Q: The target is a DUF1902 domain-containing protein from Enterobacterales: MGVVITRIEAFVVNVIHDDMWIAECDELGLVTEAKTYDELTEKVWEIAPELYEINGLGDHSEVFRLKFVQEQSSDSRVAL

The starting antibody Fv, numbered sequentially along each chain, is: VH: QVQLQQSGAELVKPGASVKLSCKASGYSSILQILQWVKQRPGQGLEWIGEIIAVIDKVNYNQKFKGKATLTVDTSSSTAYMQLSSLTSEDSAVYYCANRAFAINYWGQGTTLTVSS VL: DVVMTQTPLSLPVSLGDQASISCRSSQSLVDSNGNTQLHWYLQKPGQSPKLLIYKASNRQSGVPDRFSGSGSGTDFTLKISRVEAEDLGVYFCSQYLQKTFTFGGGTKLEIK

In silico complex, binder last:
Amino acid sequence: MGVVITRIEAFVVNVIHDDMWIAECDELGLVTEAKTYDELTEKVWEIAPELYEINGLGDHSEVFRLKFVQEQSSDSRVAL
Amino acid sequence: QVQLQQSGAELVKPGASVKLSCKASGYSSILQILQWVKQRPGQGLEWIGEIIAVIDKVNYNQKFKGKATLTVDTSSSTAYMQLSSLTSEDSAVYYCANRAFAINYWGQGTTLTVSS
Amino acid sequence: DVVMTQTPLSLPVSLGDQASISCRSSQSLVDSNGNTQLHWYLQKPGQSPKLLIYKASNRQSGVPDRFSGSGSGTDFTLKISRVEAEDLGVYFCSQYLQKTFTFGGGTKLEIK
Repeated sequence: MGVVITRIEAFVVNVIHDDMWIAECDELGLVTEAKTYDELTEKVWEIAPELYEINGLGDHSEVFRLKFVQEQSSDSRVAL
Repeated sequence: QVQLQQSGAELVKPGASVKLSCKASGYSSILQILQWVKQRPGQGLEWIGEIIAVIDKVNYNQKFKGKATLTVDTSSSTAYMQLSSLTSEDSAVYYCANRAFAINYWGQGTTLTVSS
Repeated sequence: DVVMTQTPLSLPVSLGDQASISCRSSQSLVDSNGNTQLHWYLQKPGQSPKLLIYKASNRQSGVPDRFSGSGSGTDFTLKISRVEAEDLGVYFCSQYLQKTFTFGGGTKLEIK
């Protein structure tokens, strides 16, 4: 194994549910959608490595982390 | 190698419409979020809007609502911007670009001249 | 809308000089994650803009270390420690907050 260059900060993936599950990560220029949360996370991990590289954030030898964040409010949570 | 290739220069009359194109090559994911930027001669850069094809969403700068219409044909990896009701104020170089946190890859620009 | 103000509009220099370009925003550019969303671009004559510095102080890959960015909040500076001929062109700062991009008016770096 060569030297592993690890990005310390996680990229924030914002998750919302509005008819579909939608993920957005501005750091990666990533937006995708899926019918279920599990499918959404799979799609995010399918495309995030390519976006990391093509946007000049790093190369294939680097490990990066994603932080999935969903906010809910007390009035929205009651409605869902 | 990621490239954004824009259509050639346009000379059009006031009142007409024009459709500018931007073709991506290298990676299909470069069209995830595509930007359009205007630069008038001797002036700065003005953001027109962005298109997020996968969720069929366009975010416009308020100044360009009604002027610009952004679309994408994912099968040809080509983005389009239609400018309507052209005036001399629309004469500029127009760039397409992809973005992450910043705009990373820029097309070469398309010069639009609106002249009677 | 976030307004970006650059000074000076024109910066004549001799090769080898230090150059300093200022950018001020009408509101803080620190996002909810603590990142400063201020970026610098260089547009050389006849070319499209290229990203130089992202998040105030990080050099894009391939950018020489004579370029440095600093600042926080609303006041930002791009410095070039020793200007070379290839550095000539127009420098733009930009912000990306609230799903919109705003650019500064540009600073033309030119030989006096």

A: All structures and binding changes here are computed predictions, not laboratory measurements.

Q: What does heavy-chain R99N + light-chain N33L do?

A: It is expected to reduce affinity. Heavy-chain R99 forms a salt bridge with target D26, whereas the shorter, neutral asparagine only grazes target G29. Light-chain position 33 also loses contact with target V12. The missing charge pair is a likely cause, though neither substitution is tested alone.

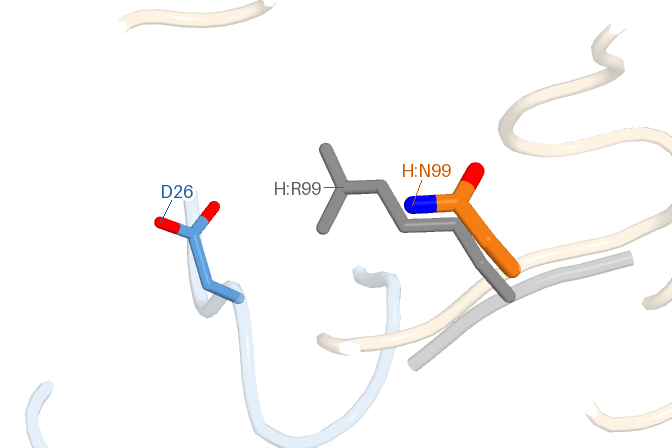
Heavy-chain R99N near target D26, with the old side chain gray, the new one orange and the target blue. In every panel, a dashed line is a polar contact in that particular model; the discussion ignores those that don't recur across predictions.

Q: And heavy-chain F101P + light-chain Q37V?

A: Predicted affinity hardly changes, so the start remains the running best. Heavy-chain F101 makes a backbone hydrogen bond with target D26 and rests against target E27 and L57. Proline, which has no backbone NH, keeps only the E27 contact, and the light-chain valine gives up a faint one. A new hydrogen bond from heavy-chain Q32 to target V31's backbone may compensate.

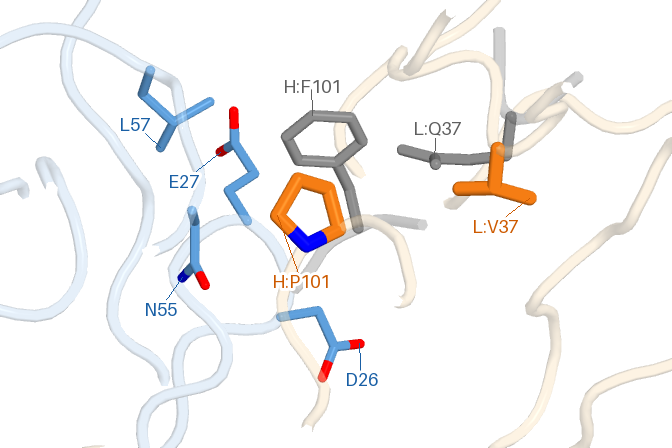
Heavy-chain F101P + light-chain Q37V beside target D26, E27 and L57.

Q: What about heavy-chain A100Y?

A: Affinity is expected to fall. Tyrosine keeps alanine's contacts with target L28 and N55 and adds E27, but heavy-chain N104 loses its hydrogen bond to target N55. The ring may crowd that polar pairing.

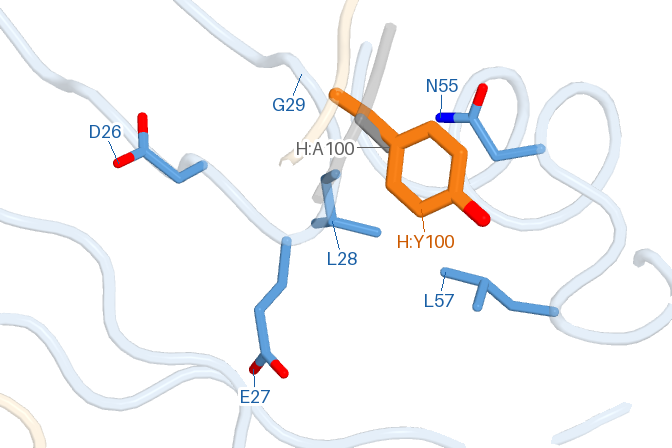
Heavy-chain A100Y among target E27, L28 and N55.

Q: How does heavy-chain Y105A fare?

A: This substitution is expected to enhance affinity, and the design becomes the running best. Alanine gives up tyrosine's packing and hydrogen bond with target I54, but the antibody shifts, bringing heavy-chain L31 against target I47 and E50. Removing the ring perhaps allows a better overall fit.

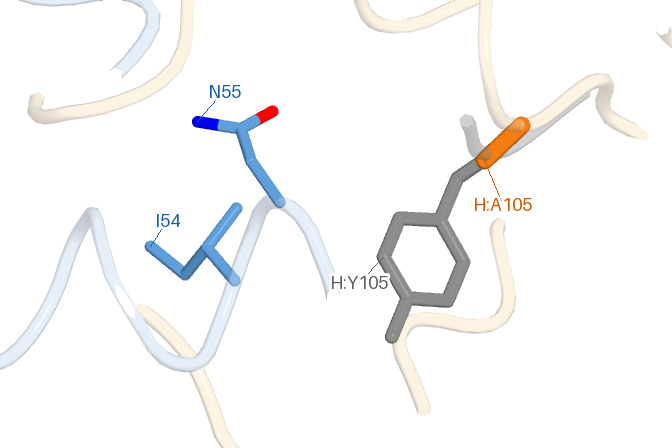
Heavy-chain Y105A next to target I54 and N55.

Q: With that carried forward, what does heavy-chain A100L do?

A: It is expected to reduce affinity sharply. Alanine touches target N55, and leucine touches both N55 and L28, so the contacts alone do not explain the drop. The site may tolerate a branched hydrocarbon poorly.

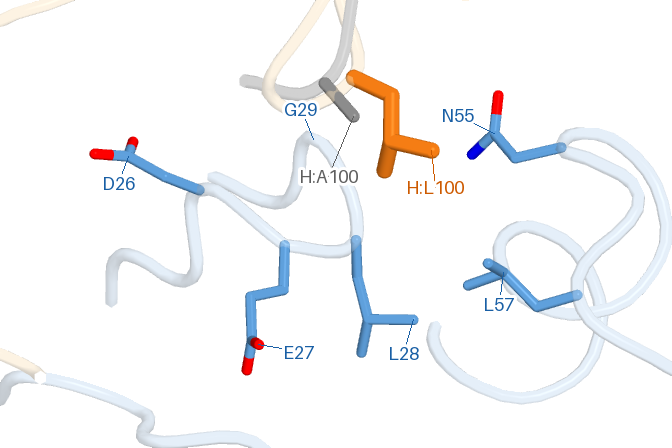
Heavy-chain A100L beside target L28 and N55.

Q: What happens with heavy-chain I52Y + V54K?

A: A large loss of affinity is predicted. Position 52 leaves target V31 for E50 and L51, hydrogen bonding to E50, while position 54 moves from target T32 to G29 and V31. In this shifted pose, heavy-chain Y27 and L31 lose contacts with the target's helix, which may outweigh the gains.

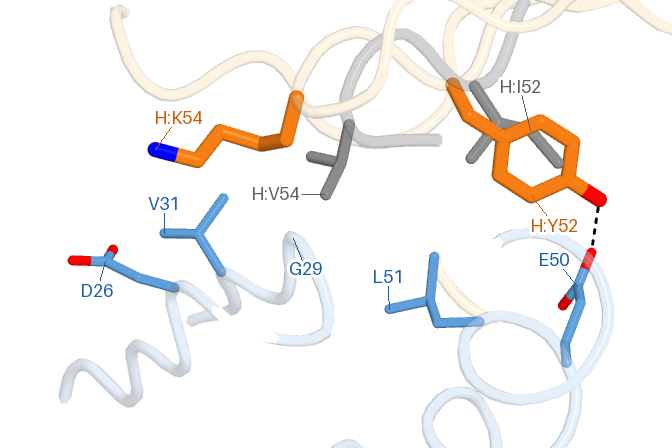
Heavy-chain I52Y + V54K near target V31, E50 and L51, with the old binder overlaid on the new pose.

Q: And heavy-chain I33P + F101D?

A: The pair is expected to reduce affinity. Proline keeps the contact with target G29 and adds V31, but aspartate loses the backbone bond to target D26 and the packing against E27, and the pose moves. A negative charge beside those two acidic residues is plausibly unfavorable.

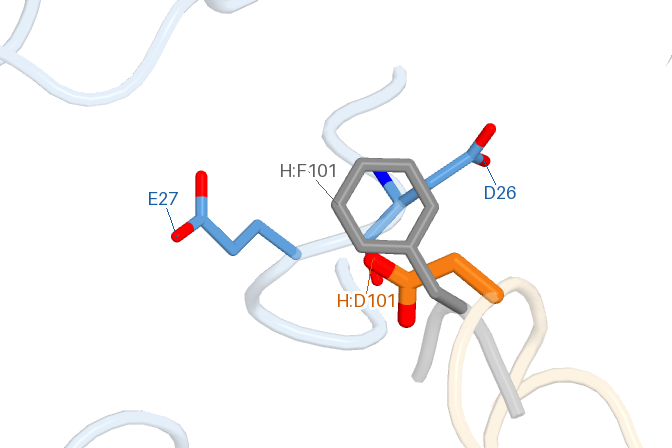
Heavy-chain F101D beside target D26 and E27.

Q: What comes of heavy-chain I33R + R99D?

A: Expected affinity drops steeply. Position 33 trades contact with target G29 for V31 and salt bridges to E24 and D26, while position 99 loses its own bridge to D26. The antibody shifts, and heavy-chain N98 loses a hydrogen bond to target N55. Salt bridges apparently cannot simply be moved between loops.

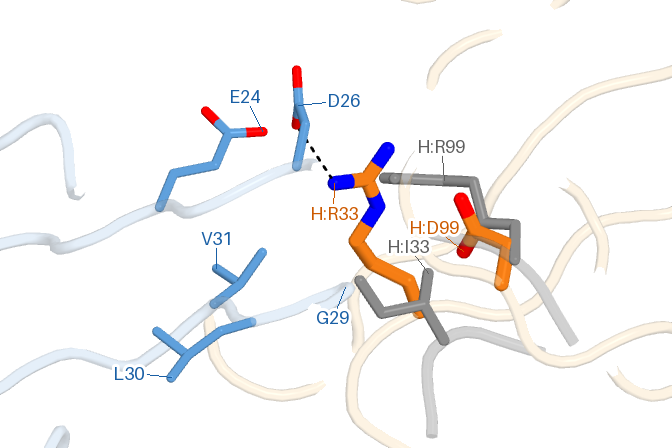
Heavy-chain I33R + R99D near target E24, D26 and V31.

Q: How about heavy-chain I55R + A100K?

A: This design is expected to reduce affinity greatly. Beforehand, the isoleucine lies against target V31, T32 and E33, and the alanine against target N55. The variant cannot be placed reliably, so a poor fit for the long, charged side chains is only a guess.

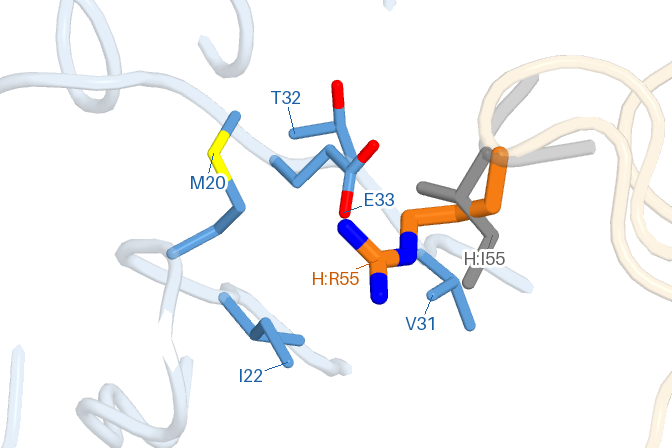
Heavy-chain I55R, overlaid on the earlier pose, near target V31, T32 and E33.

Q: What does heavy-chain A53P + V54A give?

A: Enhanced affinity is expected, making this the running best. Position 53 has no stable target contact either way, and position 54 goes from packing against target T32 to skimming that strand. Heavy-chain L31 loses its helix contacts, but heavy-chain S29 gains a hydrogen bond to target E50 and heavy-chain I30 meets target I54. The benefit may come indirectly, through loop shape.

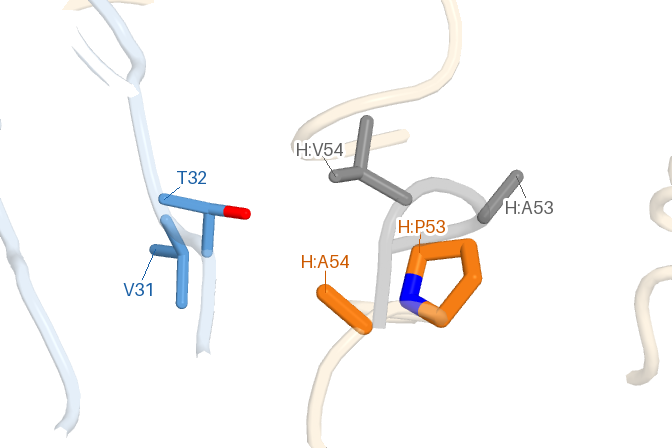
Heavy-chain A53P + V54A beside target V31 and T32.

Q: Building on that, what about heavy-chain I55F + A100H?

A: Predicted affinity is much lower. The isoleucine contacts target I22, V31 and E33, and the alanine target L28 and N55. No dependable pose emerges with the two rings, so excess bulk is possible but unconfirmed.

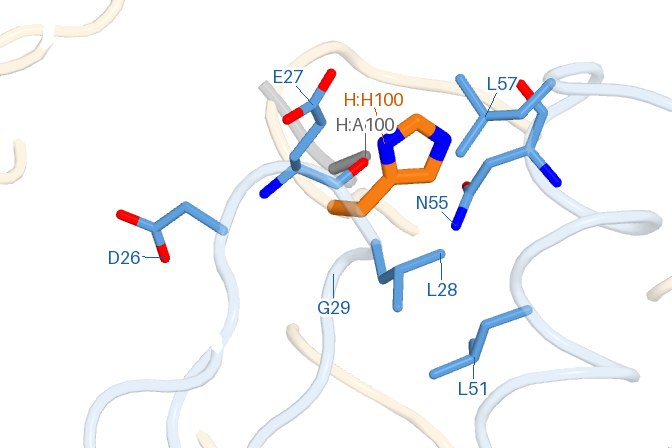
Heavy-chain A100H, overlaid on the earlier pose, near target L28 and N55.

Q: And heavy-chain P53S + I103L?

A: Together they are expected to reduce affinity. Neither position steadily touches the target before or after, yet heavy-chain N104 loses a hydrogen bond to target I54's backbone. Losing proline's rigidity or repacking CDR-H3 could be responsible.

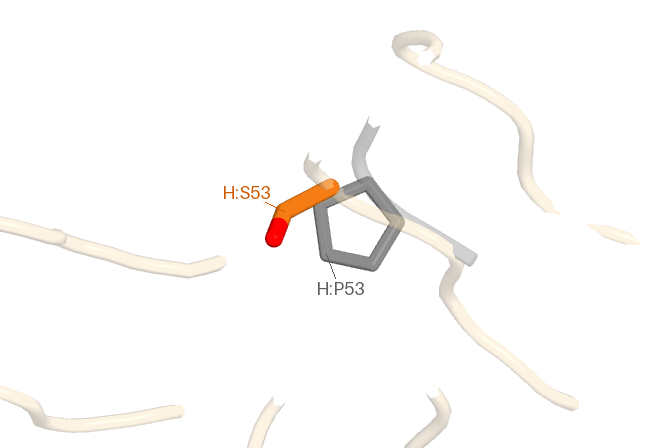
Heavy-chain P53S, with no target residue close enough to draw.

Q: How does heavy-chain N98D + N104L turn out?

A: A marked reduction in affinity is expected. Both asparagines hydrogen bond to target N55, and the one at 104 also bonds to target I54's backbone. Aspartate loses steady contact, and leucine can only pack against N55. That target amide seems to need polar partners.

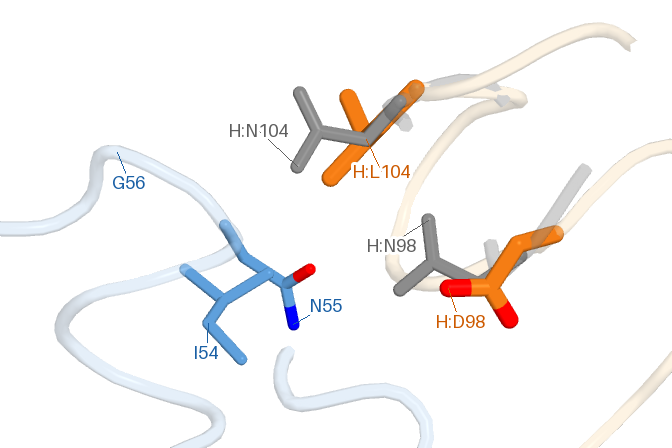
Heavy-chain N98D + N104L near target I54, N55 and G56.

Q: What about heavy-chain A100N + A105N?

A: The pair is expected to enhance affinity, and both join the running best. Heavy-chain N100 keeps the contacts with target L28 and N55 and hydrogen bonds to E27's backbone. Position 105, previously out of contact, bonds to target I54's backbone as heavy-chain N104 lets go of it. Compact amides appear to suit these backbone groups, though neither substitution can take sole credit.

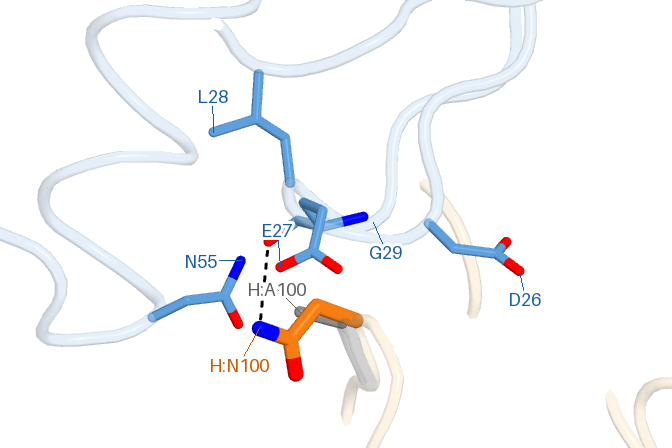
Heavy-chain A100N among target E27, L28 and N55.

Q: From there, what does heavy-chain N100L + F101S do?

A: It lowers expected affinity. Leucine still touches target L28 and N55 but loses the bond to E27. Serine only brushes target D26, giving up phenylalanine's packing and backbone bond. Either loss could contribute.

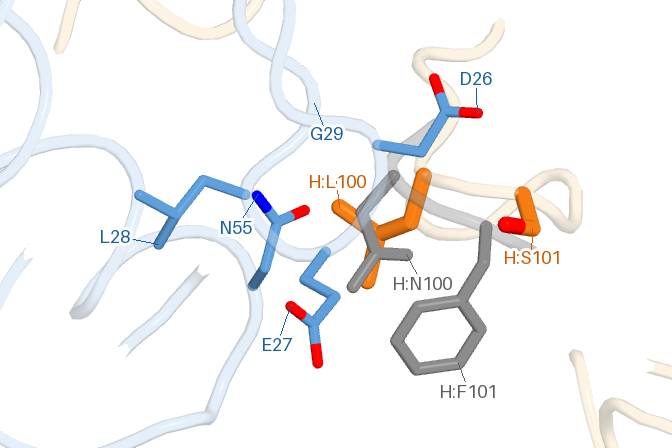
Heavy-chain N100L + F101S near target D26, E27, L28 and N55.

Q: And heavy-chain I30V?

A: Affinity is expected to stay about level, so the running best stands. Valine, one carbon smaller, still rests on target I54. Light-chain Y96 and K99 gain polar contacts with target D26 and E24, respectively, without evident benefit.

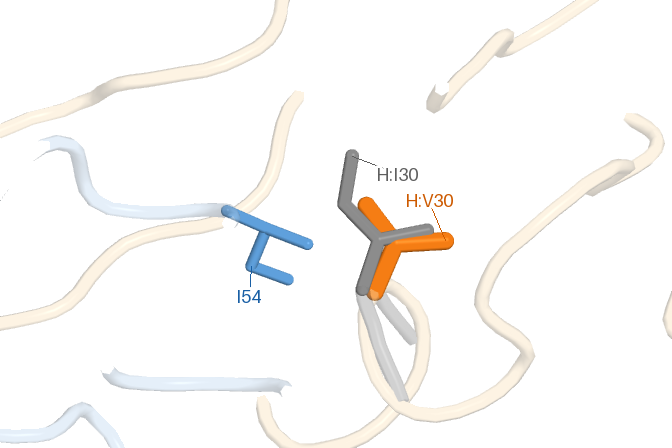
Heavy-chain I30V beside target I54.

Q: How does heavy-chain I33Y + F101D fare?

A: It is expected to reduce affinity severely. In the running best, the isoleucine sits against target G29 and V31, while the phenylalanine lies along target D26 and E27 and makes a backbone bond to D26. The variant's pose is too uncertain to show what replaces those contacts. Tyrosine might crowd the strand, and aspartate might repel the acidic loop.

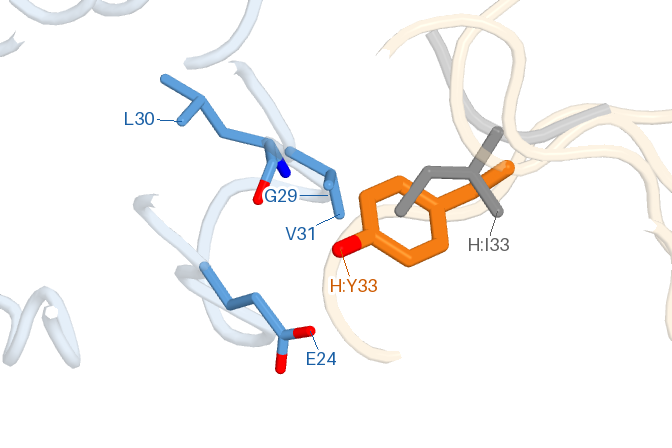
Heavy-chain I33Y, overlaid on the earlier pose, near target G29 and V31.

Q: What happens with heavy-chain I52M + I55L?

A: Predicted affinity is essentially unchanged, and the pair is not kept. Methionine preserves the contact with target V31, while leucine keeps target V31 and E33 and adds I22. This surface seems to accept similarly sized hydrophobic side chains.

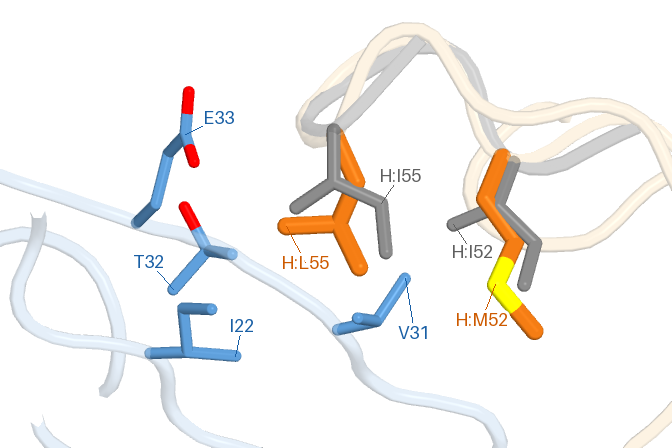
Heavy-chain I52M + I55L near target I22, V31 and E33.

Q: Which design is best overall?

A: The one carrying heavy-chain A53P + V54A + A100N + Y105N, which is expected to enhance affinity greatly over the start and has a confidently predicted interface. Its sequence is: VH: QVQLQQSGAELVKPGASVKLSCKASGYSSILQILQWVKQRPGQGLEWIGEIIPAIDKVNYNQKFKGKATLTVDTSSSTAYMQLSSLTSEDSAVYYCANRNFAINNWGQGTTLTVSS VL: DVVMTQTPLSLPVSLGDQASISCRSSQSLVDSNGNTQLHWYLQKPGQSPKLLIYKASNRQSGVPDRFSGSGSGTDFTLKISRVEAEDLGVYFCSQYLQKTFTFGGGTKLEIK

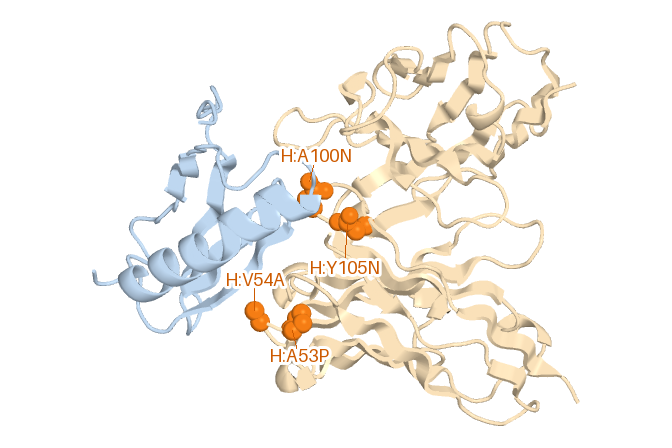
The final complex, with the target pale blue, the binder pale orange and the side chains that differ from the start as orange spheres.

Q: So what does this target want from a binder?

A: The predictions favor an interface carried by the heavy-chain loops. In CDR-H3, they favor arginine at 99 to pair with target D26, asparagines at 98 and 104 to hydrogen bond with target N55, and compact amides at 100 and 105 to reach the backbones of target E27 and I54. Phenylalanine at 101 suits the acidic loop, though proline appears tolerable.

Target V31 and its strand are best met by medium-sized hydrophobic side chains at heavy-chain 33, 52 and 55, with proline at 53 and alanine at 54 perhaps shaping CDR-H2. Heavy-chain Y27, S29, I30 and Q32 cover the target's helix with a mix of packing and hydrogen bonds.

The predictions argue against leucine or tyrosine at heavy-chain 100. Less certainly, since these substitutions come in pairs, they also disfavor acids at heavy-chain 98, 99 or 101, and rings or long, positively charged side chains facing the strand or at 100. Extra contacts alone do not ensure higher predicted affinity.